Engineer: The target is an XRE family transcriptional regulator from Actinomycetes. What is its binding site like?

Target sequence: MGWRKPVTTATGHIDTAAYQRVLGDEIRSLRKQRGWTRKELNKRLQTEISLQTLATYELGTRQCSVVRLVEICHALDVPAHEVLARVHERFFGDTPAGHVTLNLSLVAATDNPRLAPLRRWAAGRLHALPPGASPEVHLDLAALDNMAQLCQLPAADLLRTLRSMTR

Starting minibinder: NNFSKKEKKEIEKEMEKKIKKKFDLPDEAEITFKIFLEEDKHYKLVKKLLAGEGMELFLLHLARAIEDPSFLEDFYEDYMN

Predicted starting complex, target first:
Amino acid sequence: MGWRKPVTTATGHIDTAAYQRVLGDEIRSLRKQRGWTRKELNKRLQTEISLQTLATYELGTRQCSVVRLVEICHALDVPAHEVLARVHERFFGDTPAGHVTLNLSLVAATDNPRLAPLRRWAAGRLHALPPGASPEVHLDLAALDNMAQLCQLPAADLLRTLRSMTR
Amino acid sequence: NNFSKKEKKEIEKEMEKKIKKKFDLPDEAEITFKIFLEEDKHYKLVKKLLAGEGMELFLLHLARAIEDPSFLEDFYEDYMN
């Protein structure tokens, strides 16, 4: 069964407002990752919309049609289906929302060649730690996505691999 | 437009009242709304919000800013440009 604790109302229906919020958070995260203001993202959209409309998509207070989502994802240079996969995992999965915790010592010690960029990053951060500092770091989803791109892995695959390492 | 200290305090108290109502806080709750940089342009913005221009959108960002202050940065970027 691929479904875990879905966010539902007392009647067992999908909490659509919660889903819209998670989708909006993902869109906003992708924009922030690129260092863009909403005005800058808006200039890349094929269809002209107001800044207020884009803001309400990101806040999750306005429904986003599938075609509009595809247009937004196109402007962000990501496939809409990958965005929906991340939203689905966050909304229906056991993964804590908005971040993942890594142990730098475990990541720096990995022999997985596909994680070489992450291994080098973890080794550098570990060497920079003050004496006695925890080797655990929290990564938001935007940082995780950047690392997935560097490792040339889908973000879902990277997350799955990292979760198998965080015992 | 320069705002007197009295005018600035009145603007801040009106915004406190709107915030208390939006978040359903009791009357005895003590909250303080302060303009971070105390510049006249920020008080002009707050007066526009109090007049009803964008208040709903501001309060939605403020609610999210409780956990992530960068939501207010987004709001200011949209309105100050």

Analyst: The site is mostly helical. It includes basic target residues such as R21, R28, R31, K32 and R38, the acidic D25 and E58, and the nonpolar A55 and L59. All structures and binding effects here are computed estimates that experiments would have to confirm.

Engineer: What does H61L+F71Q+D74W do to the starting binder?

Analyst: Binder H61 hydrogen-bonds to target R38, F71 lies against target R28 and L59, and D74 forms salt bridges with target R28, R31, K32 and R38. Predicted binding is greatly reduced, and no reliable pose emerges. Losing both charge pairing and aromatic packing is a plausible cause, though the edits cannot be separated. The starting design remains the parent, the best design so far.

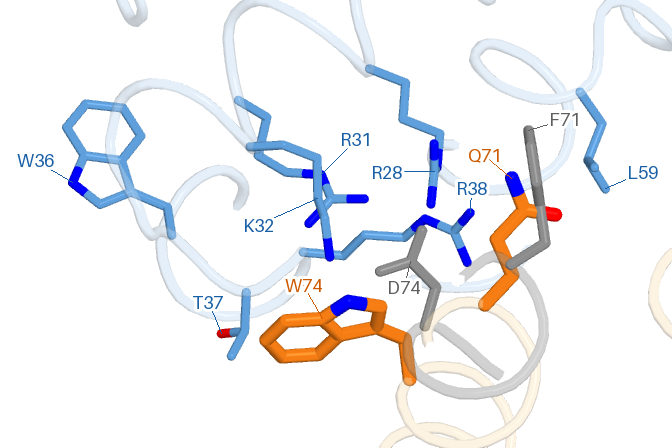
D74W and F71Q overlaid on the parent's pose near target R28, R38 and L59, with old side chains gray, new ones orange and target residues blue. Dashes in these pictures mark polar contacts in a single prediction; some don't hold up in repeat predictions, and the text doesn't count them.

Engineer: How about R64W+D68Y+N81W?

Analyst: Binder R64 pairs with target D25, loop residue D68 pairs with target R28, and N81 grazes target K39. This mutant is predicted to destabilize the complex severely, leaving its placement uncertain. Aromatic rings cannot replace the two salt bridges, which may explain it.

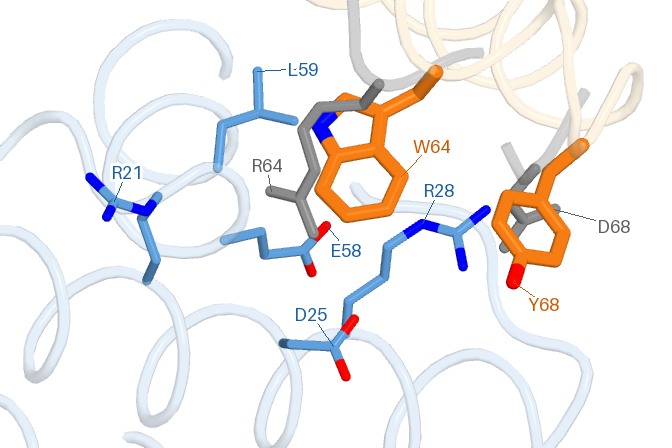
R64W and D68Y near target R21, D25 and R28.

Engineer: And F71Y alone?

Analyst: The binder's F71, in helix 5, rests on target R28 and L59. Predicted binding is essentially unchanged, so the parent stays. Tyrosine keeps that packing and hydrogen-bonds to target D25, while binder R64 trades its D25 salt bridge for contacts with target L59. The gains and the loss may cancel.

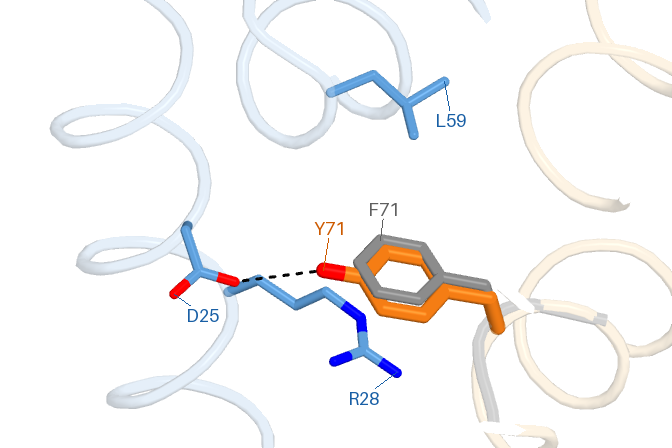
F71Y beside target D25, R28 and L59.

Engineer: What happens with L57F+R64G+E77D?

Analyst: In binder helix 4, L57 contacts target Q52 and A55, and R64 contacts target R21 and D25; in helix 5, E77 skims target T37. The edits are expected to reduce affinity and are not kept. F57 retains only Q52 and G64 has no lasting contact, although D77 settles against T37 and binder E73 pairs with target K32. Those gains apparently fall short, and glycine may also loosen the helix.

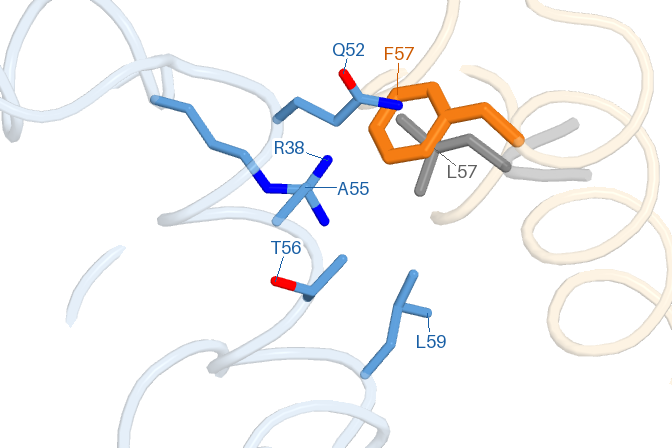
L57F near target Q52, A55 and T56.

Engineer: What about F71K+D74E+D78L?

Analyst: All lie in binder helix 5, where F71 covers target R28 and L59, D74 engages the target's basic cluster, and D78 pairs with target R38. The combination is predicted to be highly damaging, with no dependable pose. Adding a positive charge and removing a negative one probably suits this basic surface poorly.

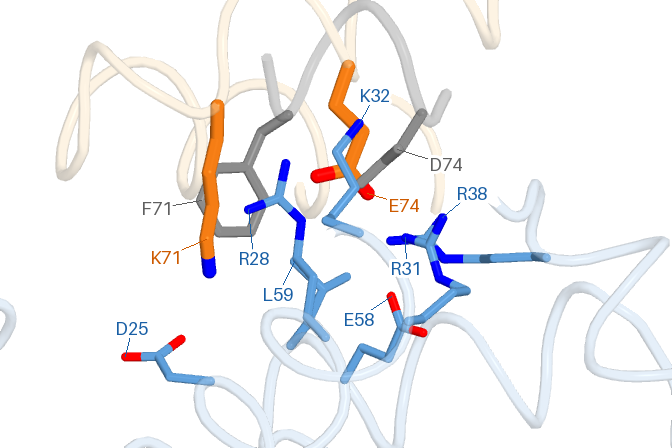
D74E and F71K overlaid on the parent's pose near target R28, R31, K32, R38 and L59.

Engineer: How does K44E fare?

Analyst: K44, in binder helix 3, has no persistent contact with the target. The edit is predicted to be tolerated, without benefit, and is not adopted. Glutamate makes no steady contact either, so the charge here seems to matter little.

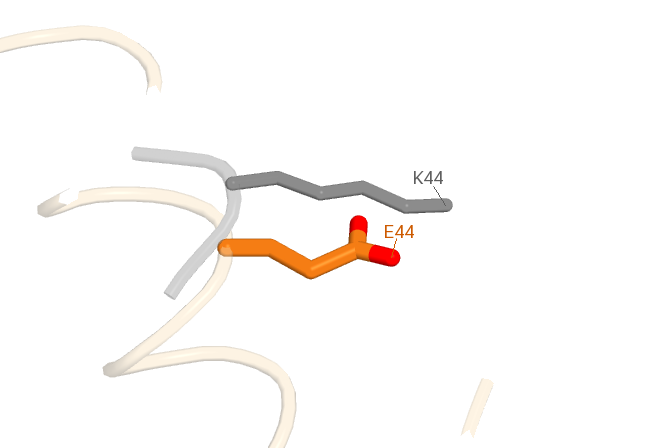
K44E, with no target residue near enough to show.

Engineer: And R64K+S70E+D78E?

Analyst: Binder R64 and D78 form salt bridges with target D25 and R38, respectively, while S70 hydrogen-bonds to target R28. This mutant is predicted to diminish binding sharply, and its pose is unresolved. Two edits preserve charge and the other adds an acid, so a suitable charge appears insufficient. Side-chain length and shape may matter too.

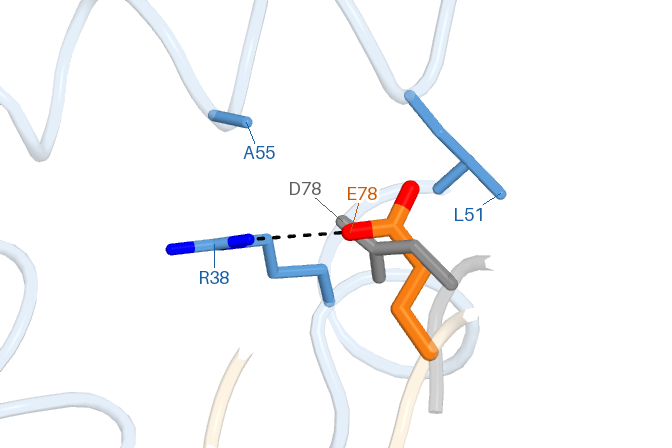
D78E near target R38, L51 and A55.

Engineer: What does F71D do?

Analyst: It replaces the binder ring lying against target R28 and L59. Predicted binding is strongly reduced, with no trustworthy pose. Since tyrosine is tolerated here, the likely need is a large aromatic surface, which a short acid cannot supply even beside an arginine.

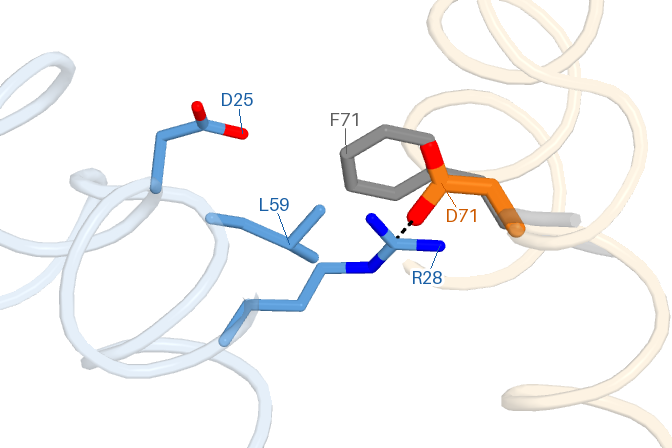
F71D beside target D25, R28 and L59.

Engineer: What comes of S70H+D74W+D78T?

Analyst: Along one face of binder helix 5, S70 bonds to target R28, D74 to the basic cluster, and D78 to target R38. The mutant is expected to reduce affinity greatly, and no clear binding arrangement appears. It removes two acids and adds bulk, either of which could be responsible.

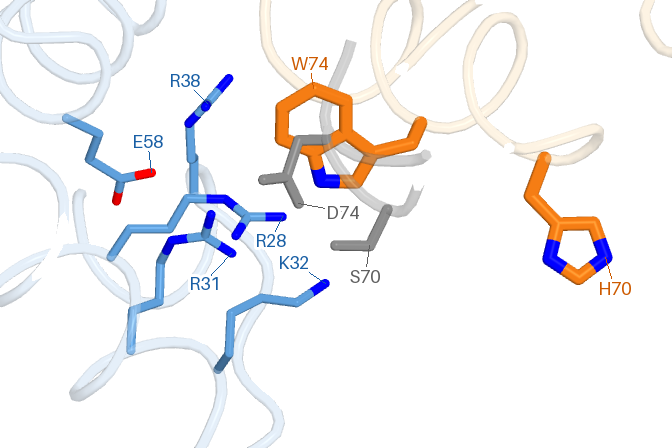
D74W and S70H overlaid on the parent's pose near target R28, R31, K32 and R38.

Engineer: How about L59F+L60D+I66S in the binder?

Analyst: These sit in helix 4. Binder L60 leans on target L59 and T61, whereas the binder's own L59 and I66 have no steady target contacts. Predicted binding is improved, and this mutant becomes the parent. D60 only brushes the old partners, and F59 and S66 still make no steady contact, but the pose shifts and binder E67 gains a salt bridge with target R21. That rearrangement may be the benefit, though no single edit can be credited.

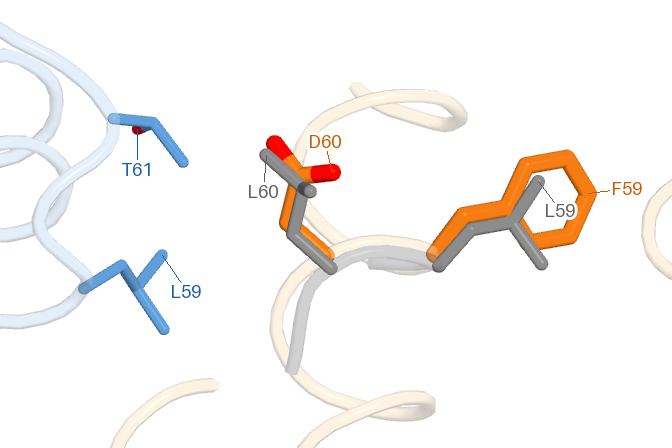
Binder edits L60D and L59F near target L59 and T61.

Engineer: What does L57P+S70E+N81Q do to that parent?

Analyst: Here binder L57 touches target Q52, S70 hydrogen-bonds to target R28, and N81 has a backbone hydrogen bond with target K39. The edits are predicted to destabilize the complex greatly, with no reliable pose. Proline may disrupt helix 4. S70E also appears in an earlier damaging mutant, but never alone, so its role is uncertain.

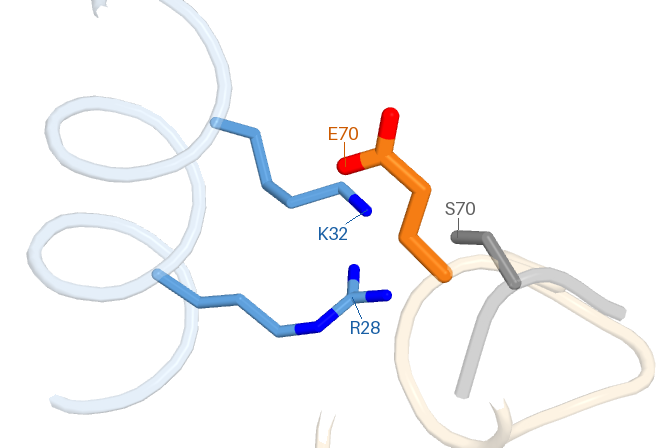
S70E overlaid on the parent's pose near target R28 and K32.

Engineer: And D78R by itself?

Analyst: Binder D78 lies against target R38 and forms a salt bridge with it. The reversal is predicted to be severely damaging, leaving no well-defined pose. It probably turns attraction into repulsion, and this single edit points directly to the position's importance.

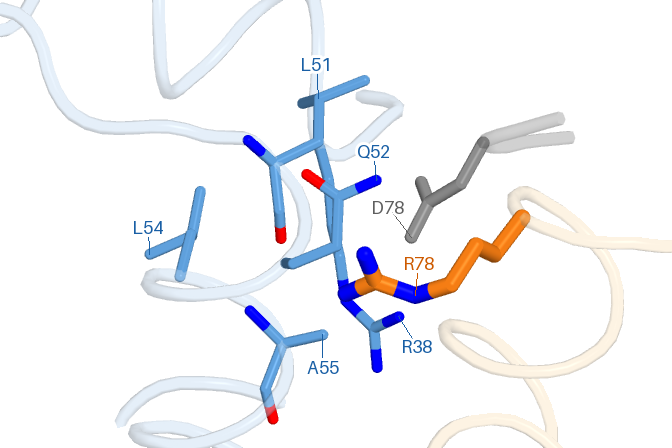
D78R overlaid on the parent's pose near target R38, L51 and A55.

Engineer: What about E38A?

Analyst: The binder's E38, in helix 2, holds no lasting target contact. Predicted binding is about unchanged, and the parent is retained. Alanine also has no steady partner, consistent with a position outside the interface.

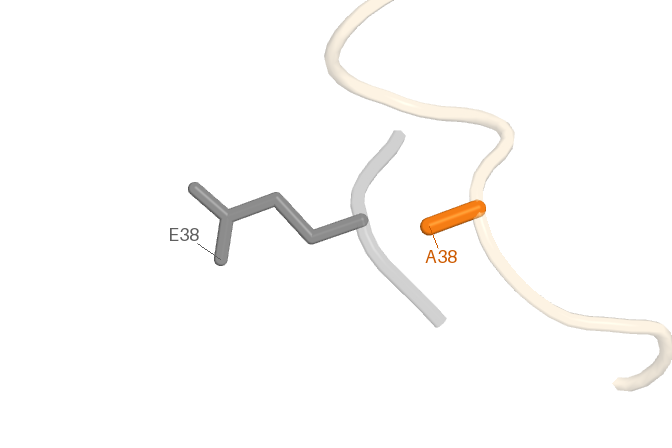
E38A, with no target residue close enough to draw.

Engineer: How does D74E fare alone?

Analyst: Binder D74 bridges to target R28, R31, K32 and R38, despite the like charge of target E58 nearby. The edit is predicted to be tolerated but brings no advantage, so D74 stays. Glutamate keeps those salt bridges in a shifted pose, while binder S70 gains a hydrogen bond to target K32 and loses its backbone bond with R28. The cluster seems to accept either acid, suggesting that the trouble in F71K+D74E+D78L lies with the other edits, although that mutant has a different parent.

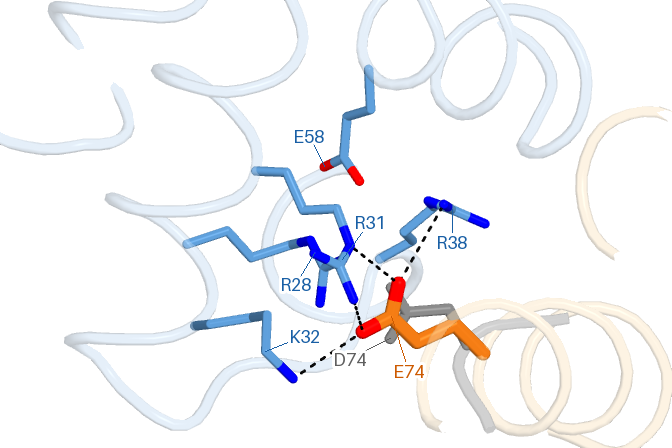
D74E among target R28, R31, K32, R38 and E58.

Engineer: And K20A?

Analyst: K20, in binder helix 1, has no regular contact with the target. The edit is predicted to boost binding greatly, making this mutant the parent. The pose shifts, but alanine makes no steady target contact either, so the contacts do not explain the gain.

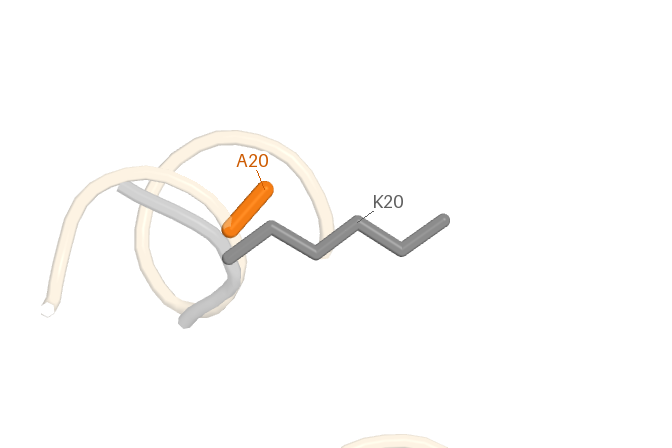
K20A, with the old binder overlaid on the new pose and no target residue near enough to show.

Engineer: What happens with E67I+F71E+D78Q?

Analyst: In this parent, binder E67 lightly touches target R125, L139 and M147, F71 rests on target R28 and L59, and D78 pairs with target R38. Predicted binding is drastically reduced, with no credible pose. Losing the ring and the acid at 78 is a likely cause, in keeping with F71D and D78R.

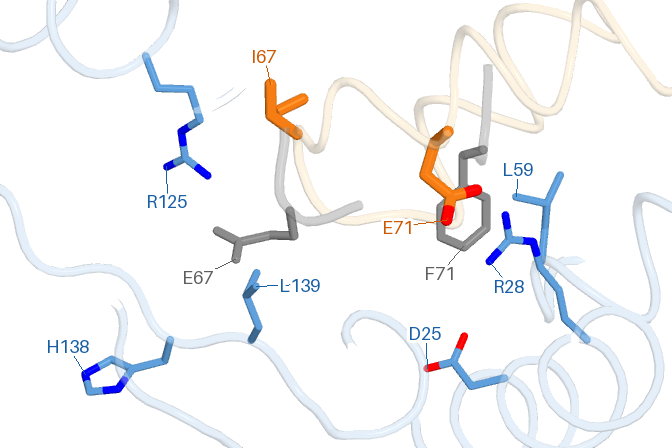
E67I and F71E overlaid on the parent's pose near target R28, L59, R125 and L139.

Engineer: Which design is best overall?

Analyst: It is the starting binder with K20A+L59F+L60D+I66S. Its predicted binding is greatly improved over the start, and its interface is modelled with confidence.

Final sequence: NNFSKKEKKEIEKEMEKKIAKKFDLPDEAEITFKIFLEEDKHYKLVKKLLAGEGMELFFDHLARASEDPSFLEDFYEDYMN

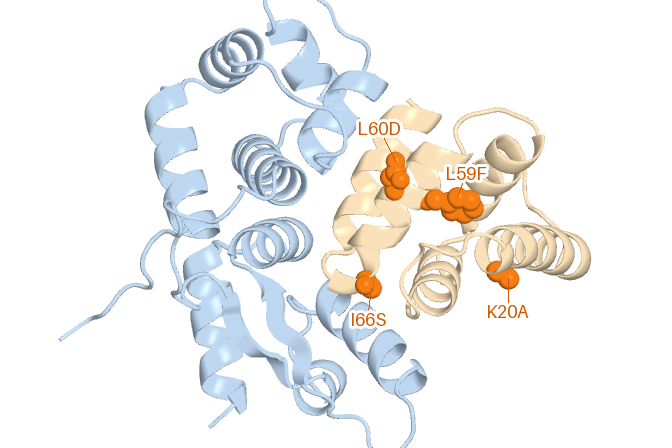
The whole final complex, with the target pale blue, the binder pale orange and side chains that differ from the start as orange spheres.

Engineer: What does this target want from a binder?

Analyst: The predictions favor an acidic face on binder helix 5, set against target R28, R31, K32 and R38. Position 74 takes aspartate or glutamate, aspartate at 78 pairs with R38, and position 71 suits phenylalanine or tyrosine over target R28 and L59.

Around that core, the model has binder D68 and S70 bonding to target R28, H61 to target R38, and R64 to target D25. Binder L57 rests on target Q52 and A55, P69 on target W121, and E77 on target T37. None of these positions is edited alone, so their individual needs are less certain. The predictions also favor keeping A20 and the F59, D60 and S66 combination, despite their scant direct contact.

They disfavor a short acid in place of the ring at 71, a positive charge at 78, and combined edits that strip away or reshape the polar side chains facing target R28 and R38.